Tuning a minibinder against an Enterococcus KTSC domain

The target is a KTSC domain-containing protein from Enterococcus, and the sequence used here may be just one domain of it: MDMIPVSSSNMVAAGYDSSSQELTVQFQNGAYTHLGVPQYVYDGLMSSPSKGSYYHQNIKRYPYRHGY

The binding site spans a helix, several strands and nearby loops, mixing aromatic side chains with small polar and positively charged ones. Facing it is an 85-residue helical minibinder, which starts as: SPSPADKALVHAALLEMAKRAGAQRFKDFIDRYWDGDPEAKRAFKRMLRALAERFGMTEQNAWYAVNEVMDEFEERLEELVRAEQ

The predicted pose of the binder on its target:
Amino acid sequence: MDMIPVSSSNMVAAGYDSSSQELTVQFQNGAYTHLGVPQYVYDGLMSSPSKGSYYHQNIKRYPYRHGY
Amino acid sequence: SPSPADKALVHAALLEMAKRAGAQRFKDFIDRYWDGDPEAKRAFKRMLRALAERFGMTEQNAWYAVNEVMDEFEERLEELVRAEQ
């Protein structure tokens, strides 16, 4: 999974593995890997003007593990 | 990872802070944090440090605890905002 740096919010980087449908989001103090995330949700995140707000509204309720 | 007990302590502390600061003002602070406002990010980090110290947890676990109670907390915060109107 390639982590792509972002700078438009409280999020530091994001990466997606389409084969496993795993989305990892890195924040300054921690990270989540969300499970079962469809490609279009990741595409929406990466195109959003505030990725932290997009995450808070659209992604955080997917099942997850801490870290990578 | 934060325990359910840690999350309960953090949830109560967030409500305490919101009542002290004013519910609308605290809601605005949380919204600006998600938008990445530099001042809000610095204030959020100060809050995490205070929570970590108060409850004897790492800043990382304090952040996980805050983030994981946030949806429930925001529901309560909306109630406080309405009550302050």

All structures and binding effects described here are computed, not measured. Each variant is built on the current lead and compared with it, beginning with the starting design.

Variant 1. Does L48K make the binder less sticky toward the target? Prediction: Yes, far less sticky. L48, in the binder's third helix, only grazes target N29, yet with lysine there the binder has no reliable bound pose. So slight a contact does not explain the loss. The leucine may support the binder's own fold in a way that a charged side chain cannot.

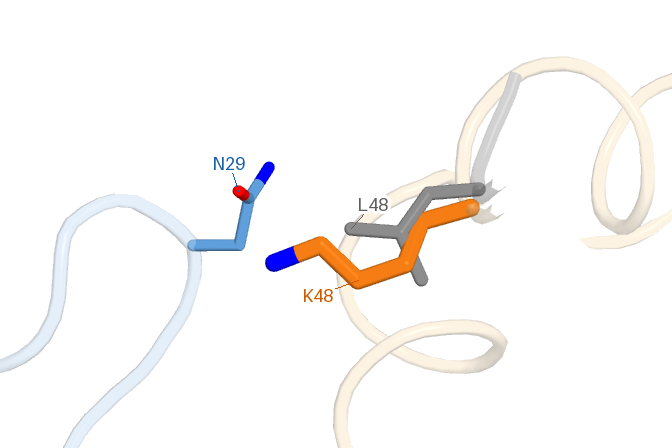
L48K near target N29, with the variant laid onto the earlier pose, the old side chain in gray, the new one in orange and the target residue in blue. Here and below, any dashes link polar atoms that lie close in one sampled model; some don't hold up in repeat predictions, and the text doesn't count them.

Variant 2. Does W34Q push the binder's affinity up or down? Prediction: Down, sharply. From the second helix, the binder's W34 rests against target N10, F27, G52, Y55 and H56, while its backbone hydrogen-bonds to that of target S53. The glutamine variant cannot be placed on the target with confidence. A smaller, polar side chain probably cannot replace a broad ring in this partly aromatic patch.

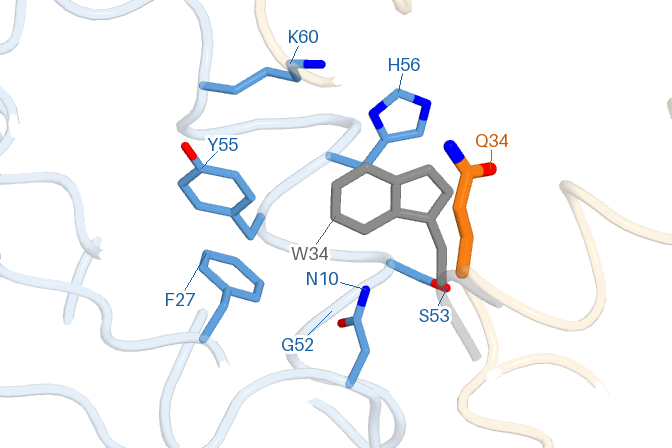
W34Q laid onto the earlier pose, among target N10, F27, G52, S53, Y55, H56 and K60.

Variant 3. Is binding lower or higher after W34N/Q60Y? Prediction: Much lower. Asparagine replaces the same well-connected tryptophan, and tyrosine replaces a fourth-helix glutamine that only brushes target N29 and G30. Again, no dependable pose emerges. The two effects cannot be separated, though variant 2 suggests that losing the tryptophan could be enough.

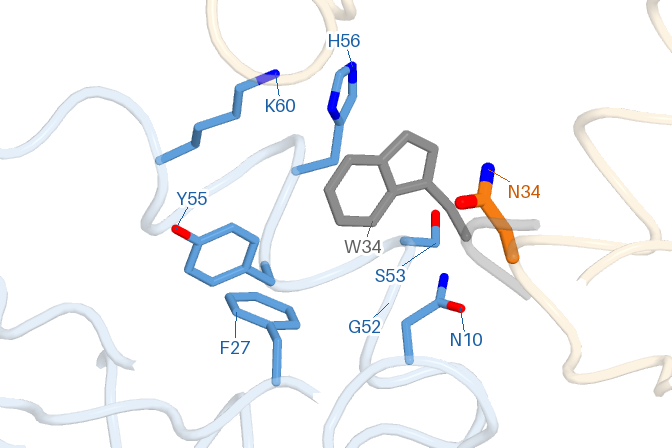
W34N with target N10, F27, G52, S53, Y55, H56 and K60.

Variant 4. With Q60L/E68F, does the binder become less sticky? Prediction: Yes, by a wide margin. Binder position 60 stays at the fringe of the interface. E68, also in the fourth helix, hydrogen-bonds to target Y32 and H66 and lies against target Y32 and Y64, whereas phenylalanine merely skims target Y64. Binder Y33 and W34 also lose contacts with target N10. The likely problem is that phenylalanine offers nothing to the polar groups on the target's rings.

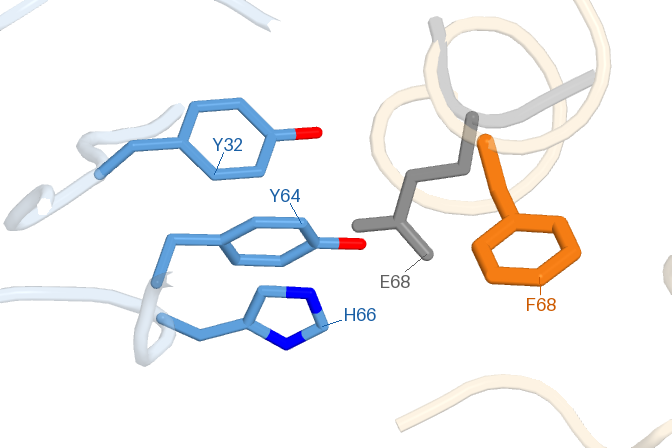
E68F beside target Y32, Y64 and H66.

Variant 5. Which way does Y33F/N67M move affinity? Prediction: Down. In the second helix, F33 stays against target N10 but hydrogen-bonds to it through the backbone instead of the side chain. In the fourth, M67 keeps the packing against target Y32 and the backbone bond to target K60, but gives up asparagine's side-chain bonds to both. Binder E68 also loses its bond to target Y32. New contacts from binder K41 and W63 apparently fail to compensate, and neither edit can be blamed alone.

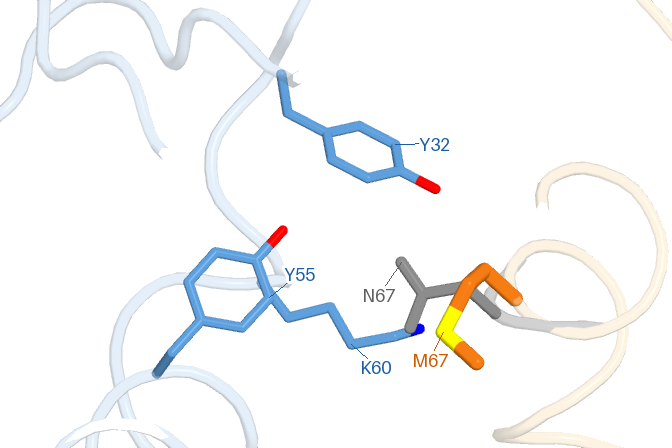
N67M with target Y32, Y55 and K60.

Variant 6. Is binding weaker or stronger after Y64W in the binder? Prediction: Far weaker. This fourth-helix tyrosine lies across target G30, Y32 and H66 and hydrogen-bonds to the backbone of target A31. Tryptophan keeps only the Y32 and H66 contacts. Tyrosine seems to have the right shape to cover these strands while bringing its hydroxyl to their backbone.

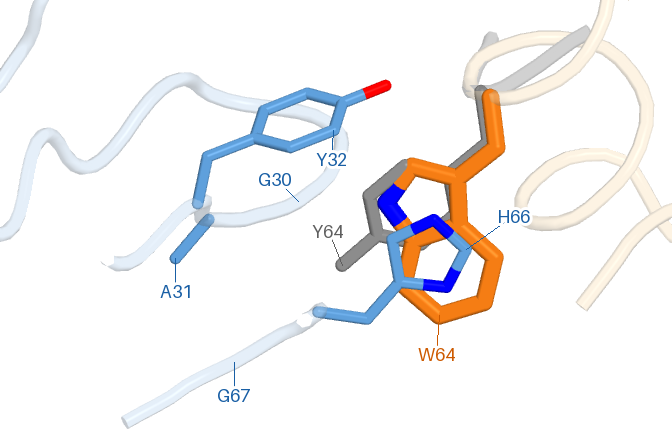
Binder edit Y64W with target G30, A31, Y32, H66 and G67.

Variant 7. Does K45E/E74A loosen the binder's grip? Prediction: Yes, it is looser. In the third helix, E45 gains a hydrogen bond to target N29, which the lysine hardly reaches. In the fourth, alanine removes E74's bond to target H56. Binder W34 also loses its contacts with target G52, S53 and Y55. The losses along the target's helix plausibly outweigh the new bond, though either edit could be responsible.

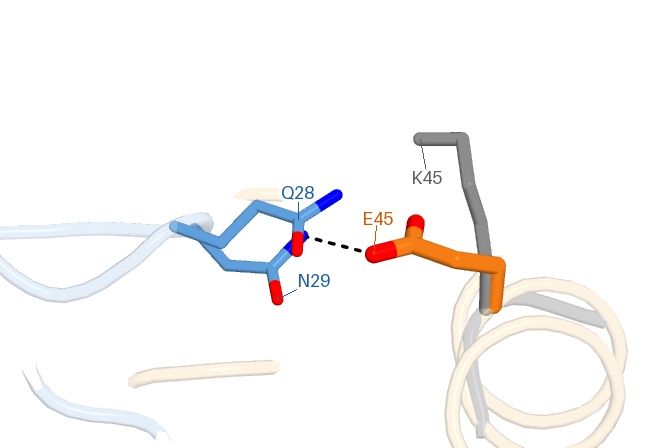
K45E near target Q28 and N29, with the old binder laid onto the new pose.

Variant 8. Does N67H/E68D send affinity up or down? Prediction: Up. Histidine retains the packing against target Y32 and the backbone bond to target K60, without asparagine's side-chain bonds. Aspartate keeps glutamate's hydrogen bonds to target Y32 and H66, adding one to target Y64 and a backbone bond to target Y32. Binder W34, meanwhile, trades packing against target N10 and F27 for K60. The shorter acid may fit its polar partners better, but the credit belongs to the pair, and this variant becomes the current lead.

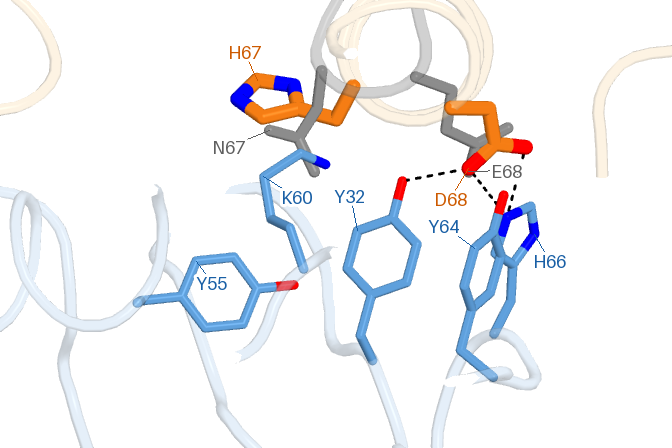
N67H/E68D among target Y32, Y55, K60, Y64 and H66.

Variant 9. Is binding lower or higher with P38K/K41V? Prediction: Higher. Both positions lie in the binder's third helix. P38 has no lasting target contact, and lysine there just reaches target S9. K41 rests against target S9 and bonds to its backbone, while valine only brushes target S9 and N10. These contacts do not account for the gain. Both edits join the current lead.

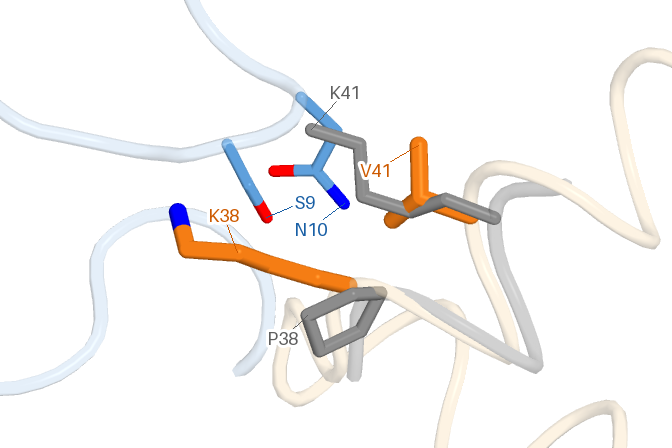
P38K/K41V near target S9 and N10.

Variant 10. Is the D68Y/D71F variant less sticky toward the target? Prediction: Yes, much less. In the current lead, D68 hydrogen-bonds to target Y32, Y64 and H66, and D71, a helical turn away, forms a salt bridge with target K60. With bulky rings replacing both acids, no convincing pose remains. This stretch of the fourth helix appears to need its compact, negatively charged side chains.

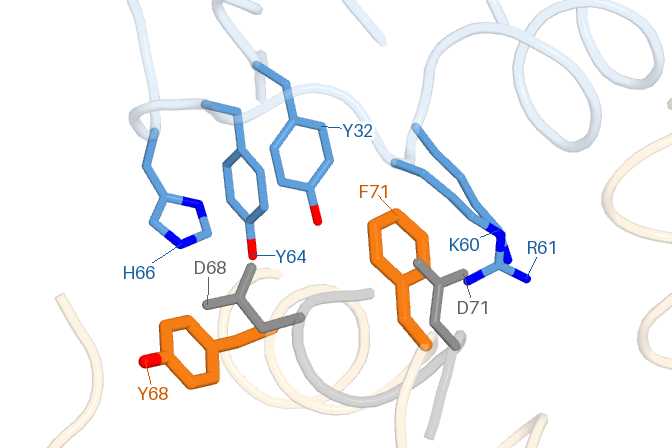
D68Y/D71F with target Y32, K60, R61, Y64 and H66.

Variant 11. Does W63F raise or lower affinity? Prediction: It raises it. Phenylalanine in this fourth-helix position covers the same target residues as tryptophan: F27, N29, G30 and Y32. Nearby, binder Y64 gains a backbone hydrogen bond to target Y32 and binder H67 now meets target F27, although binder W34 loses a bond to target H56. The smaller ring may let its neighbors settle closer. W63F is carried forward.

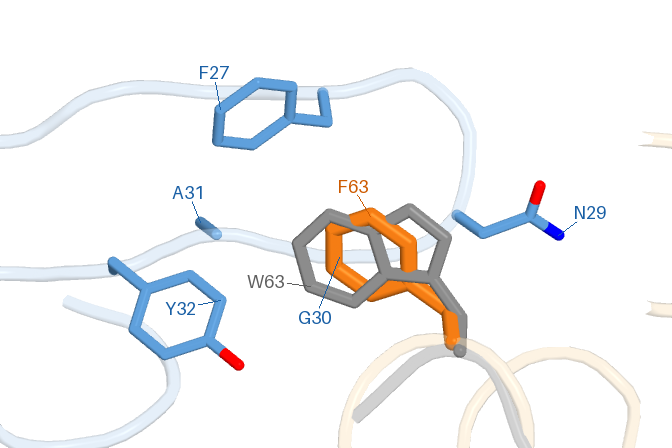
W63F against target F27, N29, G30, A31 and Y32.

Variant 12. Does binding end up lower or higher after E59T/D68L? Prediction: Far lower. Position 59, in the fourth helix, makes only glancing contact with target N29 either way. Leucine at 68 forfeits the hydrogen bonds to target Y32, Y64 and H66, and the contacts gained in variant 11 disappear. Leucine is smaller than the rings tried here earlier, so lost polarity looks a likelier common cause than bulk alone, though each case includes a second edit.

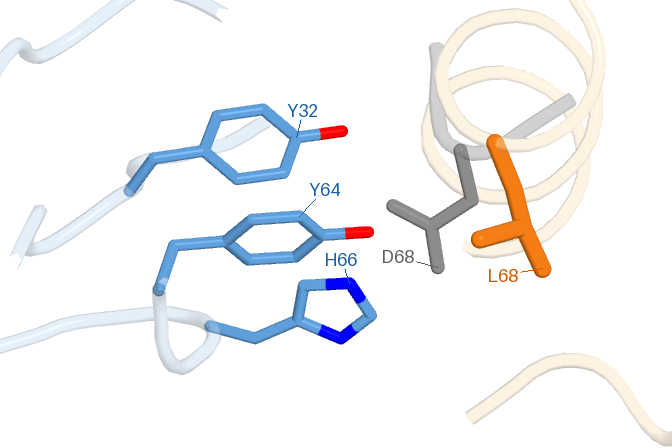
D68L beside target Y32, Y64 and H66.

Variant 13. Does P4E/N61D cost the binder any stickiness? Prediction: No, it is about equally sticky. Neither position 4 in the first helix nor position 61 in the fourth holds a steady contact with the target, before or after, which probably explains why the added charges matter little. The current lead stands.

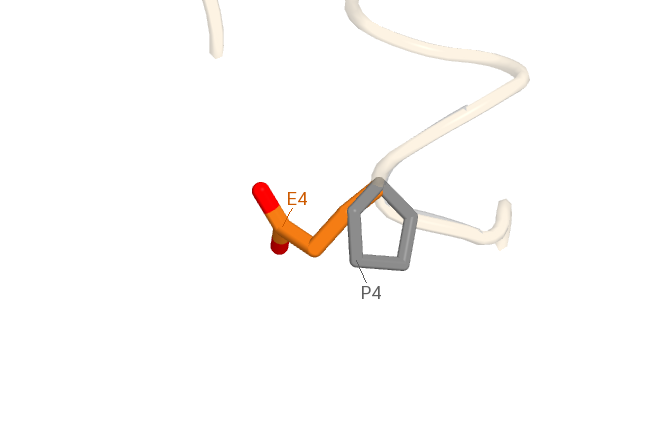
P4E, with no target residue close enough to be drawn.

Variant 14. Does K38M push affinity up or down? Prediction: Neither direction, it seems. Methionine settles against target S9, which the lysine only skims. A greasy side chain presumably gains little from meeting a small, polar loop residue. The current lead keeps K38.

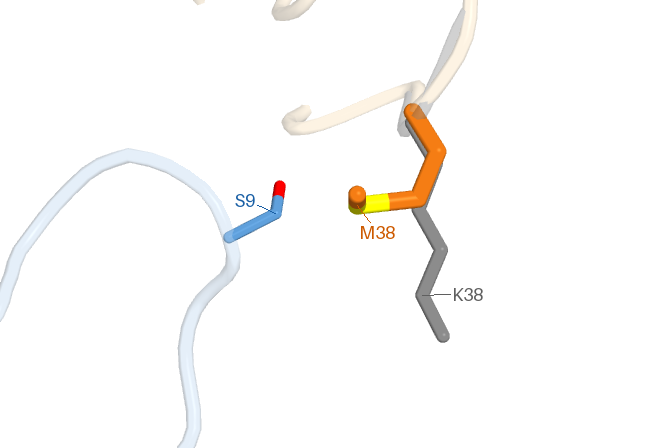
K38M next to target S9.

Variant 15. Is binding weaker or stronger with F63H/E75Y? Prediction: Much weaker. Histidine replaces the ring that covers target F27, N29, G30 and Y32, while E75, farther along the fourth helix, has no persistent target contact to lose. The variant has no trustworthy pose. A more polar ring at 63 is the likelier cause, although the tyrosine may contribute.

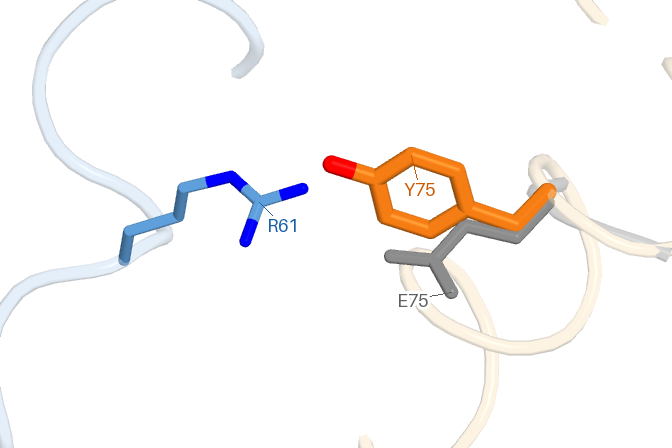
E75Y near target R61, with the variant laid onto the earlier pose.

Variant 16. With A5E, does the binder become less sticky? Prediction: No, it is essentially unchanged. Neither alanine nor glutamate at this first-helix position engages the target steadily, which fits the neutral result. The edit is not kept.

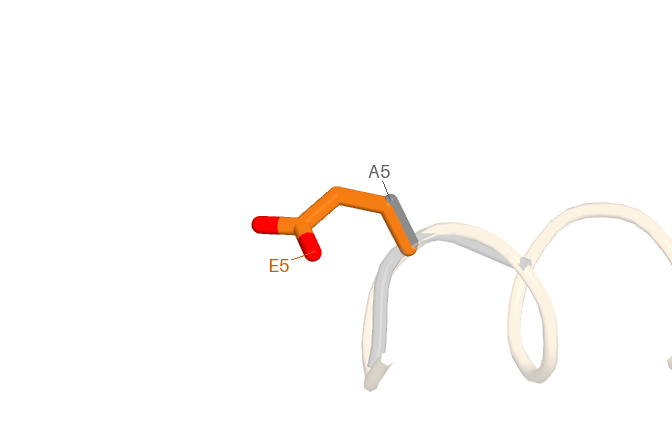
A5E, with no target residue near enough to show.

The best design overall is variant 11, which carries P38K/K41V/W63F/N67H/E68D. It is predicted to bind far better than the start, and its interface is modelled with confidence. Its sequence is: SPSPADKALVHAALLEMAKRAGAQRFKDFIDRYWDGDKEAVRAFKRMLRALAERFGMTEQNAFYAVHDVMDEFEERLEELVRAEQ

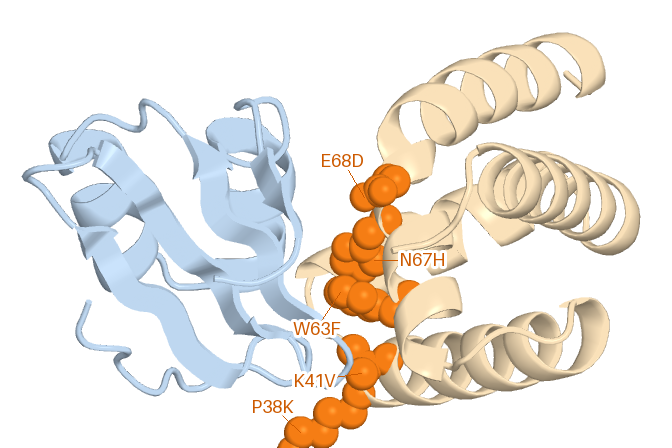
The final complex, with the target in pale blue, the binder in pale orange and the side chains that differ from the start as orange spheres.

What does this target want from a binder? The predictions favor aromatic anchors matched to their sites: tryptophan at binder position 34 against target Y55, H56 and K60, phenylalanine at 63 over target F27, N29, G30 and Y32, and tyrosine at 64 reaching the backbone of target A31. Beside them, they favor histidine at 67 paired with aspartate at 68, which hydrogen-bonds to target Y32, Y64 and H66. Acids at binder positions 71 and 74 complement target K60 and H56, though neither is tested alone. At the rim, the binder's K38/V41 pair is preferred for reasons the contacts leave open.

The predictions argue against smaller polar side chains at binder position 34, tryptophan at 64 and lysine at 48. On the evidence of paired edits, they also disfavor histidine at 63 and aromatic or greasy side chains at 68. Binder positions 4, 5 and 61, which have no steady target contact, accept acidic side chains with little predicted effect.